# Mutating an antibody Fv against bacterial thiamine diphosphokinase

A phenylalanine on a helix, with glutamates and a lysine for neighbours, is the most distinctive residue of this site on bacterial thiamine diphosphokinase. Nearby lie a tyrosine, a short loop and another helix bearing lysines. All structures here come from modelling, and every effect on binding is a prediction drawn from those models, not a measurement.

Target sequence: MKIAYLFLNGELRGSKKFYLNLIENQKGDIYCADGGANICYKLNLVPKEIYGDLDSIKDEVKEFYQEKNVKFIKFQVEKDYTDSELVLNEIQNKYDVIYCIAGLGGSIDHELTNINLLDKYS

Starting Fv: VH: QVQLVESGGGVVQPGRSLRLSCAASGFTFSDFQMHWVRQAPGKGLEWVALIRFKGTVKYYADSVKGRFTISRDNSKNTVYLQVNTLRAEDTALYYCARFYREKPYRIYEIFAYWGQGTLVTVSS VL: QSVLTQPPSVSAAPGQMVTISCSGSSSNDDDDDISWYQHLPGTAPKLLIYDDDERPSGIPDRFSGSKSGTSVTLGITGLQTGDEADYYCGTFDQTLQKYVFGGGTKLTVL

Structure prediction before any mutation:
Amino acid sequence: MKIAYLFLNGELRGSKKFYLNLIENQKGDIYCADGGANICYKLNLVPKEIYGDLDSIKDEVKEFYQEKNVKFIKFQVEKDYTDSELVLNEIQNKYDVIYCIAGLGGSIDHELTNINLLDKYS
Amino acid sequence: QVQLVESGGGVVQPGRSLRLSCAASGFTFSDFQMHWVRQAPGKGLEWVALIRFKGTVKYYADSVKGRFTISRDNSKNTVYLQVNTLRAEDTALYYCARFYREKPYRIYEIFAYWGQGTLVTVSS
Amino acid sequence: QSVLTQPPSVSAAPGQMVTISCSGSSSNDDDDDISWYQHLPGTAPKLLIYDDDERPSGIPDRFSGSKSGTSVTLGITGLQTGDEADYYCGTFDQTLQKYVFGGGTKLTVL
Repeated sequence: MKIAYLFLNGELRGSKKFYLNLIENQKGDIYCADGGANICYKLNLVPKEIYGDLDSIKDEVKEFYQEKNVKFIKFQVEKDYTDSELVLNEIQNKYDVIYCIAGLGGSIDHELTNINLLDKYS
Repeated sequence: QVQLVESGGGVVQPGRSLRLSCAASGFTFSDFQMHWVRQAPGKGLEWVALIRFKGTVKYYADSVKGRFTISRDNSKNTVYLQVNTLRAEDTALYYCARFYREKPYRIYEIFAYWGQGTLVTVSS
Repeated sequence: QSVLTQPPSVSAAPGQMVTISCSGSSSNDDDDDISWYQHLPGTAPKLLIYDDDERPSGIPDRFSGSKSGTSVTLGITGLQTGDEADYYCGTFDQTLQKYVFGGGTKLTVL
């Protein structure tokens, strides 16, 4: 089973230890949408790729991941898609399950913490 | 076996300079951020400086900013500390330490590996 | 900015237990990963505890870490004379990009 974690630009609802234990117990690839890189950095995680227009990433976070040779992928899309939708469209065929972490709005966070929201993309 | 060996300490007069070196072996040096930590006689550990992977990003303690320069040569597996305009309060045992424990997806912000230190004595 | 405060000294008899507190104000207090270092005179510092409560391989289980709010505690049980050392807590301040040590605690085993 191929797992991915997608960090978004919201707030964490659980402790740092909760998310680190989740990822340690279910290993998978780590992705960030734009300011989700700040959350990923706070958790001491290294993403595979960072997507978005990158303007909400703190300078020290961007600098750190650039030095780690993390791939930055900038969107060119003018459509009314959220950053999470754009990333999911890009990666969904590679994974059986994608967990969204620190989503904006309550329903995504509740689905991440209580149910496997991203099964519909596998 | 991870090893860190400091050198370049000595007795110098105030206002003089030294270059400290730390030779690293037993790991992929360019994957790790390196730090200097010092301990003055009768005092606690004091963090001095860090240098990131490629050597372009550096941070310093306020007590040494503008006087000390950290650098690295990844081809020689060596980190340096240029200590300029030395003062009596810079007298200390200077340790080189490796920051981070490696995992592909996770970083631990810890000092698990240290050298034995090199002594700098600033005396007139 | 970040300051980690430790008691300057603690003491207890062999076989007893001590705790050493580490408390601080930093921009990321809730998410700080506190490490503990043992420093015996004439040697390099040695990592005892990381991530507040994780023990590296080779460290006896007499050494333990715990966290409550912004306060982190090192516990040492079954004290031995070889445990006499200076003990430092430390953390990386991600906002300032600087490492911070506590002032250190001298443990005396009487």

Numbering is sequential along each chain, not an antibody scheme. Binder residues are marked VH or VL, and unmarked residues belong to the target. Each round mutates the best design so far, called the parent.

## Round 1: VH p.Arg52Trp

VH Arg52, in CDR-H2, lies against the target's Phe64 and Glu67. With tryptophan there, predicted affinity is about the same, and the parent stays.

The indole keeps those contacts and extends to Glu60 and Glu63, while the adjoining VH backbone hydrogen-bonds to Glu67. The broader contact may just offset losing a positive charge beside an acidic helix.

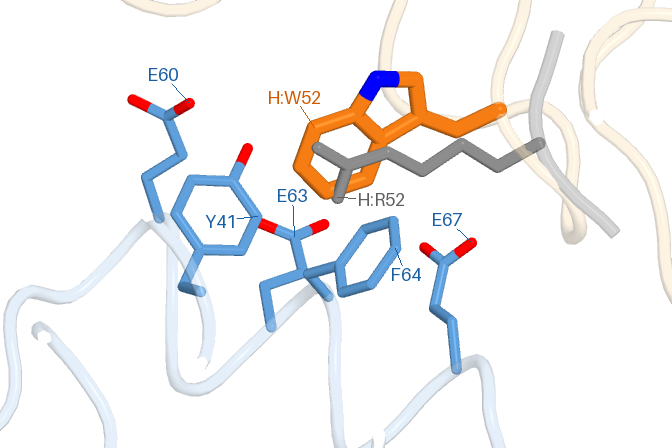
VH p.Arg52Trp with target Tyr41, Glu60, Glu63, Phe64 and Glu67; close-ups show the old side chain in gray, the new in orange and target residues in blue. In every panel, a dashed line is a polar contact in that particular model; the text goes by what most predictions agree on, which may be fewer bonds.

## Round 2: VL p.Phe92Tyr

VL Phe92, in CDR-L3, only grazes the target's Tyr41. Adding a hydroxyl leaves predicted affinity essentially unchanged, so the mutation is dropped.

The tyrosine makes no lasting target contact, which suggests that this position contributes little directly.

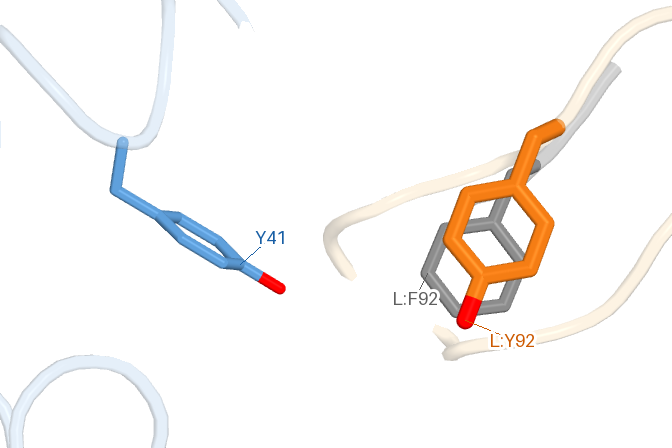
VL p.Phe92Tyr with target Tyr41.

## Round 3: VH p.Tyr100Ser

VH Tyr100, in CDR-H3, rests on the target's Phe64. Serine gives a similar predicted affinity, and the starting design remains the parent.

The small side chain loses touch with the target, while VH Arg52 gains a salt bridge to Glu67. Either the ring contact is worth little or the new bridge compensates.

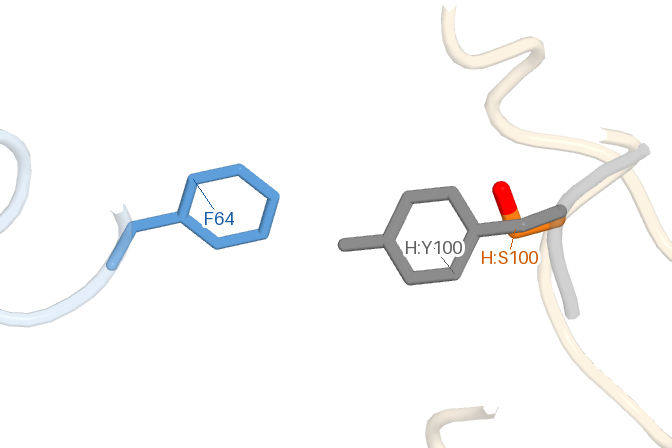
VH p.Tyr100Ser with target Phe64.

## Round 4: VH p.Phe99Trp, p.Glu109Arg and p.Ile110Val

These mutations all fall in CDR-H3. VH Glu109 touches and hydrogen-bonds to the target's Asn44, whereas VH Phe99 and VH Ile110 have no regular target partner. Predicted affinity is higher, and the triple mutant becomes the parent.

VH Arg109 still bonds to Asn44, but also lies against Tyr41 and hydrogen-bonds to it, backbone included. VH Trp99 and VH Val110 make no consistent contact, and VL Gln94 loses its bond to the Tyr41 backbone. Arginine's reach and hydrogen-bond donors offer a plausible explanation, but the gain belongs to the three mutations together.

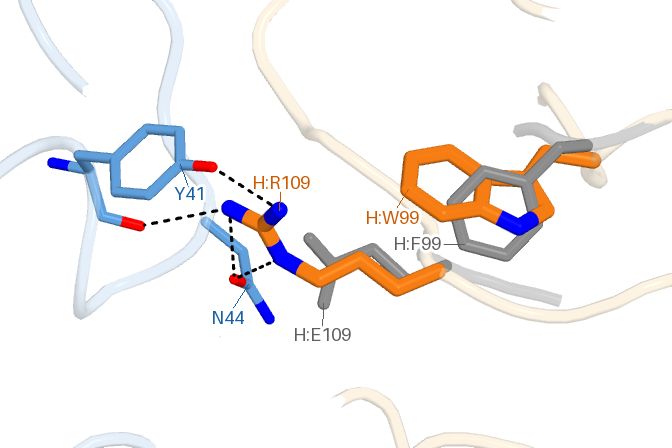
VH p.Glu109Arg and p.Phe99Trp with target Tyr41 and Asn44.

## Round 5: VL p.Asp51Thr

VL Asp51, in CDR-L2, makes only glancing contact with the target's Lys17. Predicted affinity holds level with threonine, which is not carried forward.

VL Thr51 hydrogen-bonds to Lys17 through its backbone, and VH Lys103 and VH Tyr105 gain contacts with Glu24. A backbone bond needs no particular side chain, so the charge here seems dispensable.

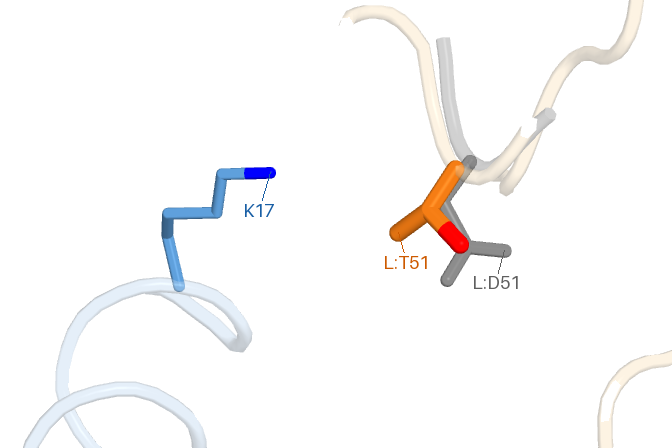
VL p.Asp51Thr with target Lys17.

## Round 6: VH p.Ile107Thr

VH Ile107, in CDR-H3, nestles among the target's Tyr41, Asn44, Leu45, Val46 and Phe64, and its backbone hydrogen-bonds to that of Asn44. With threonine, predicted affinity is far lower. The parent keeps isoleucine.

The variant has no reliable modelled binding position, so its contacts cannot be read. Threonine shares isoleucine's β-branching but brings a hydroxyl, which is probably costly to bury in this largely nonpolar patch.

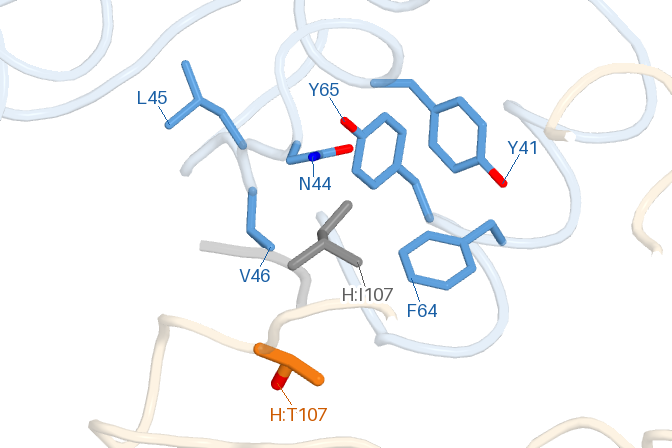
VH p.Ile107Thr, laid onto the parent's pose, with target Tyr41, Asn44, Leu45, Val46, Phe64 and Tyr65.

## Round 7: VH p.Arg109Gly

VH Arg109 lies along the target's Tyr41 and hydrogen-bonds to both it and Asn44. Glycine makes predicted affinity much lower and is rejected.

Where this variant sits on the target is uncertain. Both the original glutamate and arginine reach Asn44, and glycine has no side chain with which to do so. It may also make CDR-H3 more flexible.

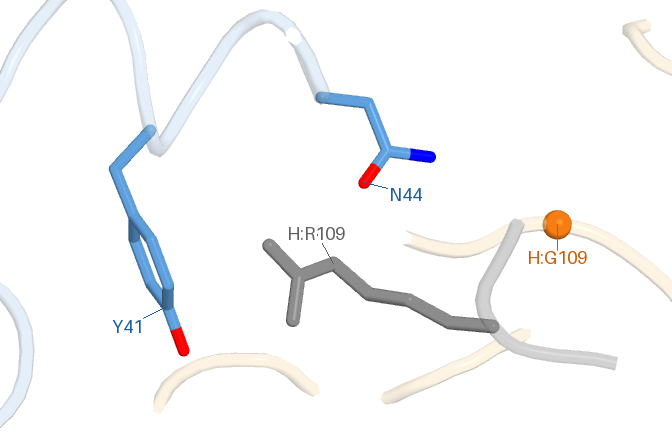
VH p.Arg109Gly with target Tyr41 and Asn44.

## Round 8: VH p.Gln33Pro

VH Gln33, in CDR-H1, just brushes the target's Phe64. The proline variant has higher predicted affinity and takes over as parent.

Proline itself has no stable target contact; the differences appear in CDR-H2. VH Arg52 forms salt bridges with Glu63 and Glu67, while its bond to the Glu60 backbone disappears, as do the backbone bonds from VH Phe53 and VH Lys54 to Glu67. The effect is probably indirect, with proline helping the arginine settle against the acidic helix.

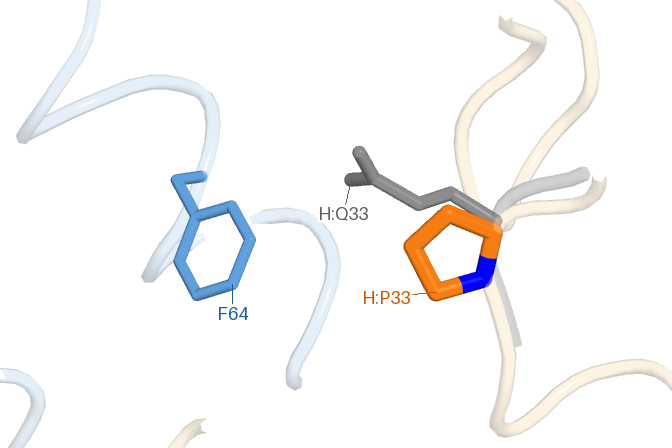
VH p.Gln33Pro with target Phe64.

## Round 9: VH p.Phe53Tyr, VL p.Asp33Gly and VL p.Asp53Ser

VH Phe53 rests against the target's Phe64, Glu67 and Lys68. VL Asp33 and VL Asp53 form salt bridges with Lys16 and Lys17, respectively. For the combination, predicted affinity is far lower, and none of these mutations is kept.

No dependable bound arrangement emerges. Removing the acids that face the lysines is a likely cause, although the added hydroxyl on VH Tyr53 could also contribute.

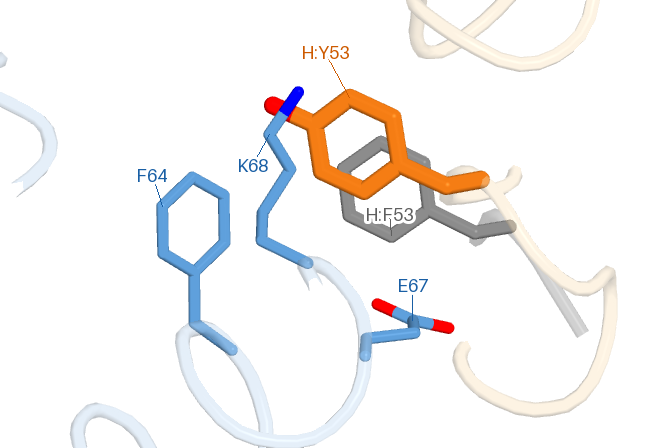
VH p.Phe53Tyr with target Phe64, Glu67 and Lys68.

## Round 10: VH p.Pro104Trp

VH Pro104, in CDR-H3, sits at the fringe of the target's Val46. Predicted affinity comes out lower with tryptophan, so proline stays.

Despite its size, the indole scarcely reaches Val46 either, and VH Arg52 loses its salt bridge to Glu63. Local contacts do not explain the result; proline may help hold the loop's shape.

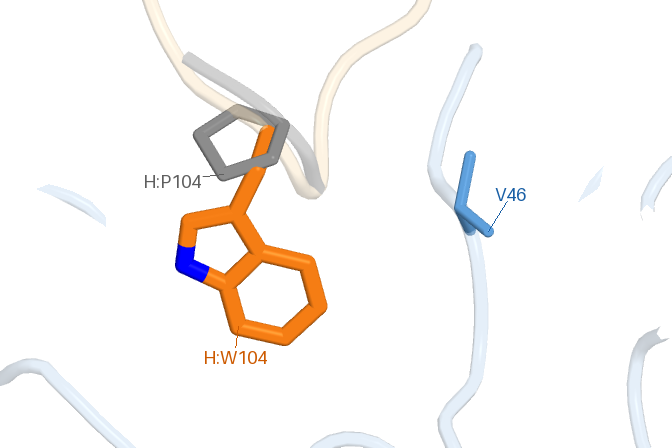
VH p.Pro104Trp with target Val46.

## Round 11: VH p.Arg101Glu

VH Arg101, in CDR-H3, places a positive charge close to the target's Lys68. Reversing that charge gives higher predicted affinity, making this variant the parent.

VH Glu101 forms no persistent target contact, so relief of repulsion is a likelier explanation than a new bond at this position. Elsewhere, Glu60 gains a salt bridge from VH Arg52 and a hydrogen bond from VH Tyr59, and the VL Asp51 backbone bonds to Lys17.

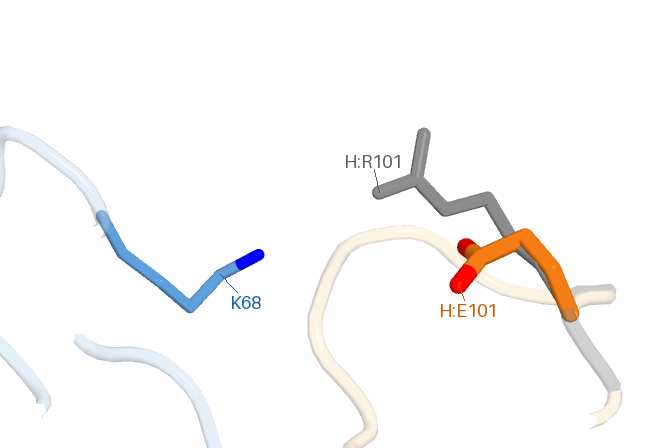
VH p.Arg101Glu with target Lys68.

## Round 12: VH p.Ile107Val

In this parent, VH Ile107 contacts the target's Asn44, Leu45, Val46 and Phe64. Shortening it to valine makes no clear difference to predicted affinity, and isoleucine is retained.

Valine keeps the backbone bond to Asn44 and still touches Asn44 and Phe64, but no longer Leu45 or Val46. Since valine is nearly the same shape as threonine, the contrast with round 6 suggests that polarity matters more here than a small loss of bulk.

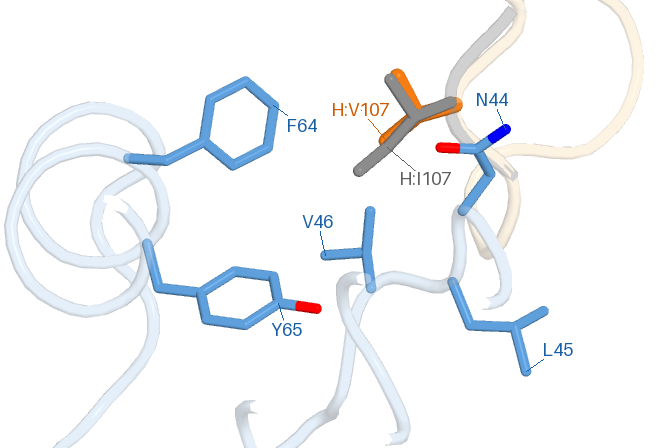
VH p.Ile107Val with target Asn44, Leu45, Val46, Phe64 and Tyr65.

## Round 13: VH p.Val57Arg

VH Val57, in CDR-H2, leans on the target's Glu63. With arginine, predicted affinity is comparable, and the parent stands.

VH Arg57 touches Glu60 and forms a salt bridge with Glu63, but VH Arg52 loses its own bridge to Glu63. One arginine seems simply to take over the other's partner.

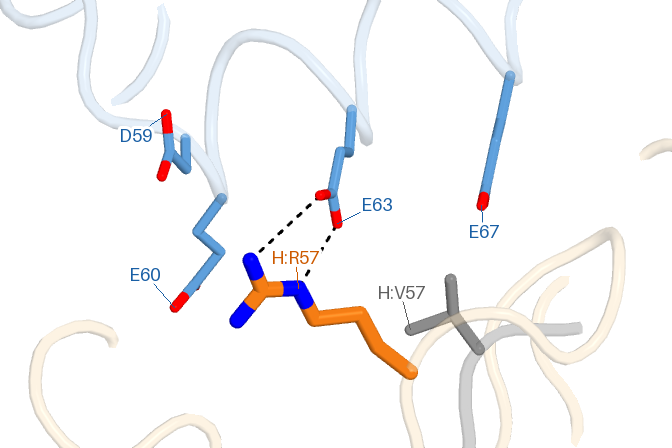
VH p.Val57Arg with target Asp59, Glu60, Glu63 and Glu67.

## Round 14: VH p.Phe53Arg, p.Val57Leu and p.Arg109Lys

VH Phe53 contacts the target's Phe64, Glu67 and Lys68, and VH Val57 touches Glu63. VH Arg109 lies against Tyr41 and bonds to it and Asn44. Together, the mutations leave predicted affinity much lower and are discarded.

VH Arg53 hydrogen-bonds to Glu67 but leaves Phe64 and Lys68. VH Leu57 still touches Glu63, and VH Lys109 keeps Tyr41 but loses Asn44. The bonds from VH Arg52 and VH Tyr59 to Glu60 also go, although VH Glu101 gains a salt bridge to Lys68. Losing the aromatic contact and the Asn44 bond could both matter, but their effects cannot be separated.

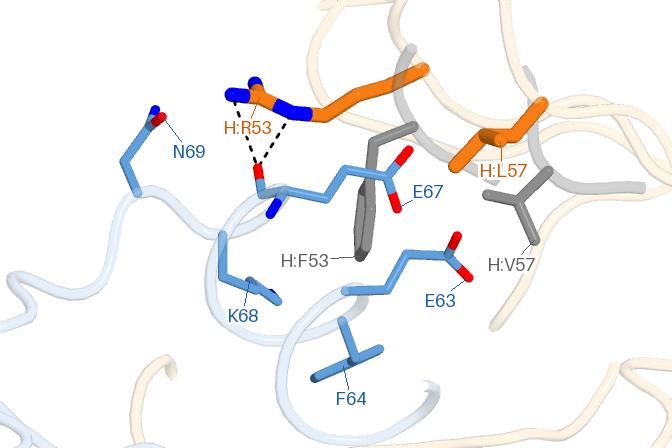
VH p.Phe53Arg and p.Val57Leu with target Glu63, Phe64, Glu67, Lys68 and Asn69.

## The resulting design

The best design is the parent from round 11, with VH p.Gln33Pro, p.Phe99Trp, p.Arg101Glu, p.Glu109Arg and p.Ile110Val and an unchanged VL. Its predicted affinity is far higher than the starting design's. Its interface is modelled with confidence, and VH Trp99 now rests on Phe64.

Final Fv: VH: QVQLVESGGGVVQPGRSLRLSCAASGFTFSDFPMHWVRQAPGKGLEWVALIRFKGTVKYYADSVKGRFTISRDNSKNTVYLQVNTLRAEDTALYYCARWYEEKPYRIYRVFAYWGQGTLVTVSS VL: QSVLTQPPSVSAAPGQMVTISCSGSSSNDDDDDISWYQHLPGTAPKLLIYDDDERPSGIPDRFSGSKSGTSVTLGITGLQTGDEADYYCGTFDQTLQKYVFGGGTKLTVL

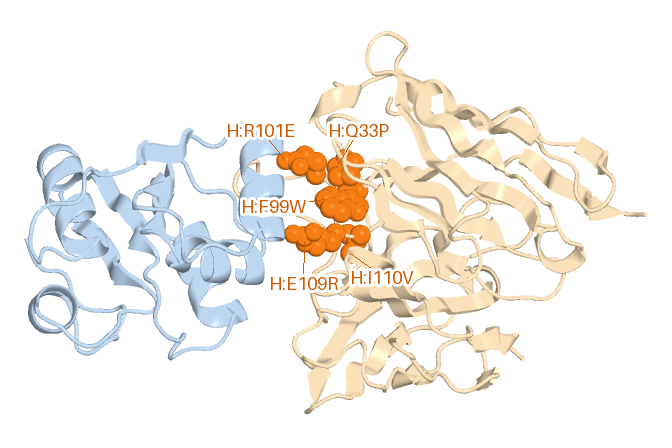
The whole final complex, with the target in pale blue, the binder in pale orange and side chains that differ from the start as orange spheres.

## What this target wants

At the centre, the predictions favor a nonpolar side chain at VH 107, isoleucine or valine, against Phe64 and the Asn44–Val46 loop. Beside it, they favor a long hydrogen-bonding side chain at VH 109, with arginine reaching both Tyr41 and Asn44.

Around this core, the best model pairs VH Arg52 with Glu60, Glu63 and Glu67, and VH Lys103 and VH Arg106 with Glu24. Acids at VL 33 and VL 53 meet Lys16 and Lys17. Those acids and VH Phe53 look worth keeping, though none was tested alone. Proline is favored at VH 33 and VH 104, probably for shape.

The predictions argue against a hydroxyl at VH 107, glycine at VH 109 and a positive charge at VH 101 near Lys68. They show no benefit from a further arginine at VH 57, where the acidic helix already has a partner.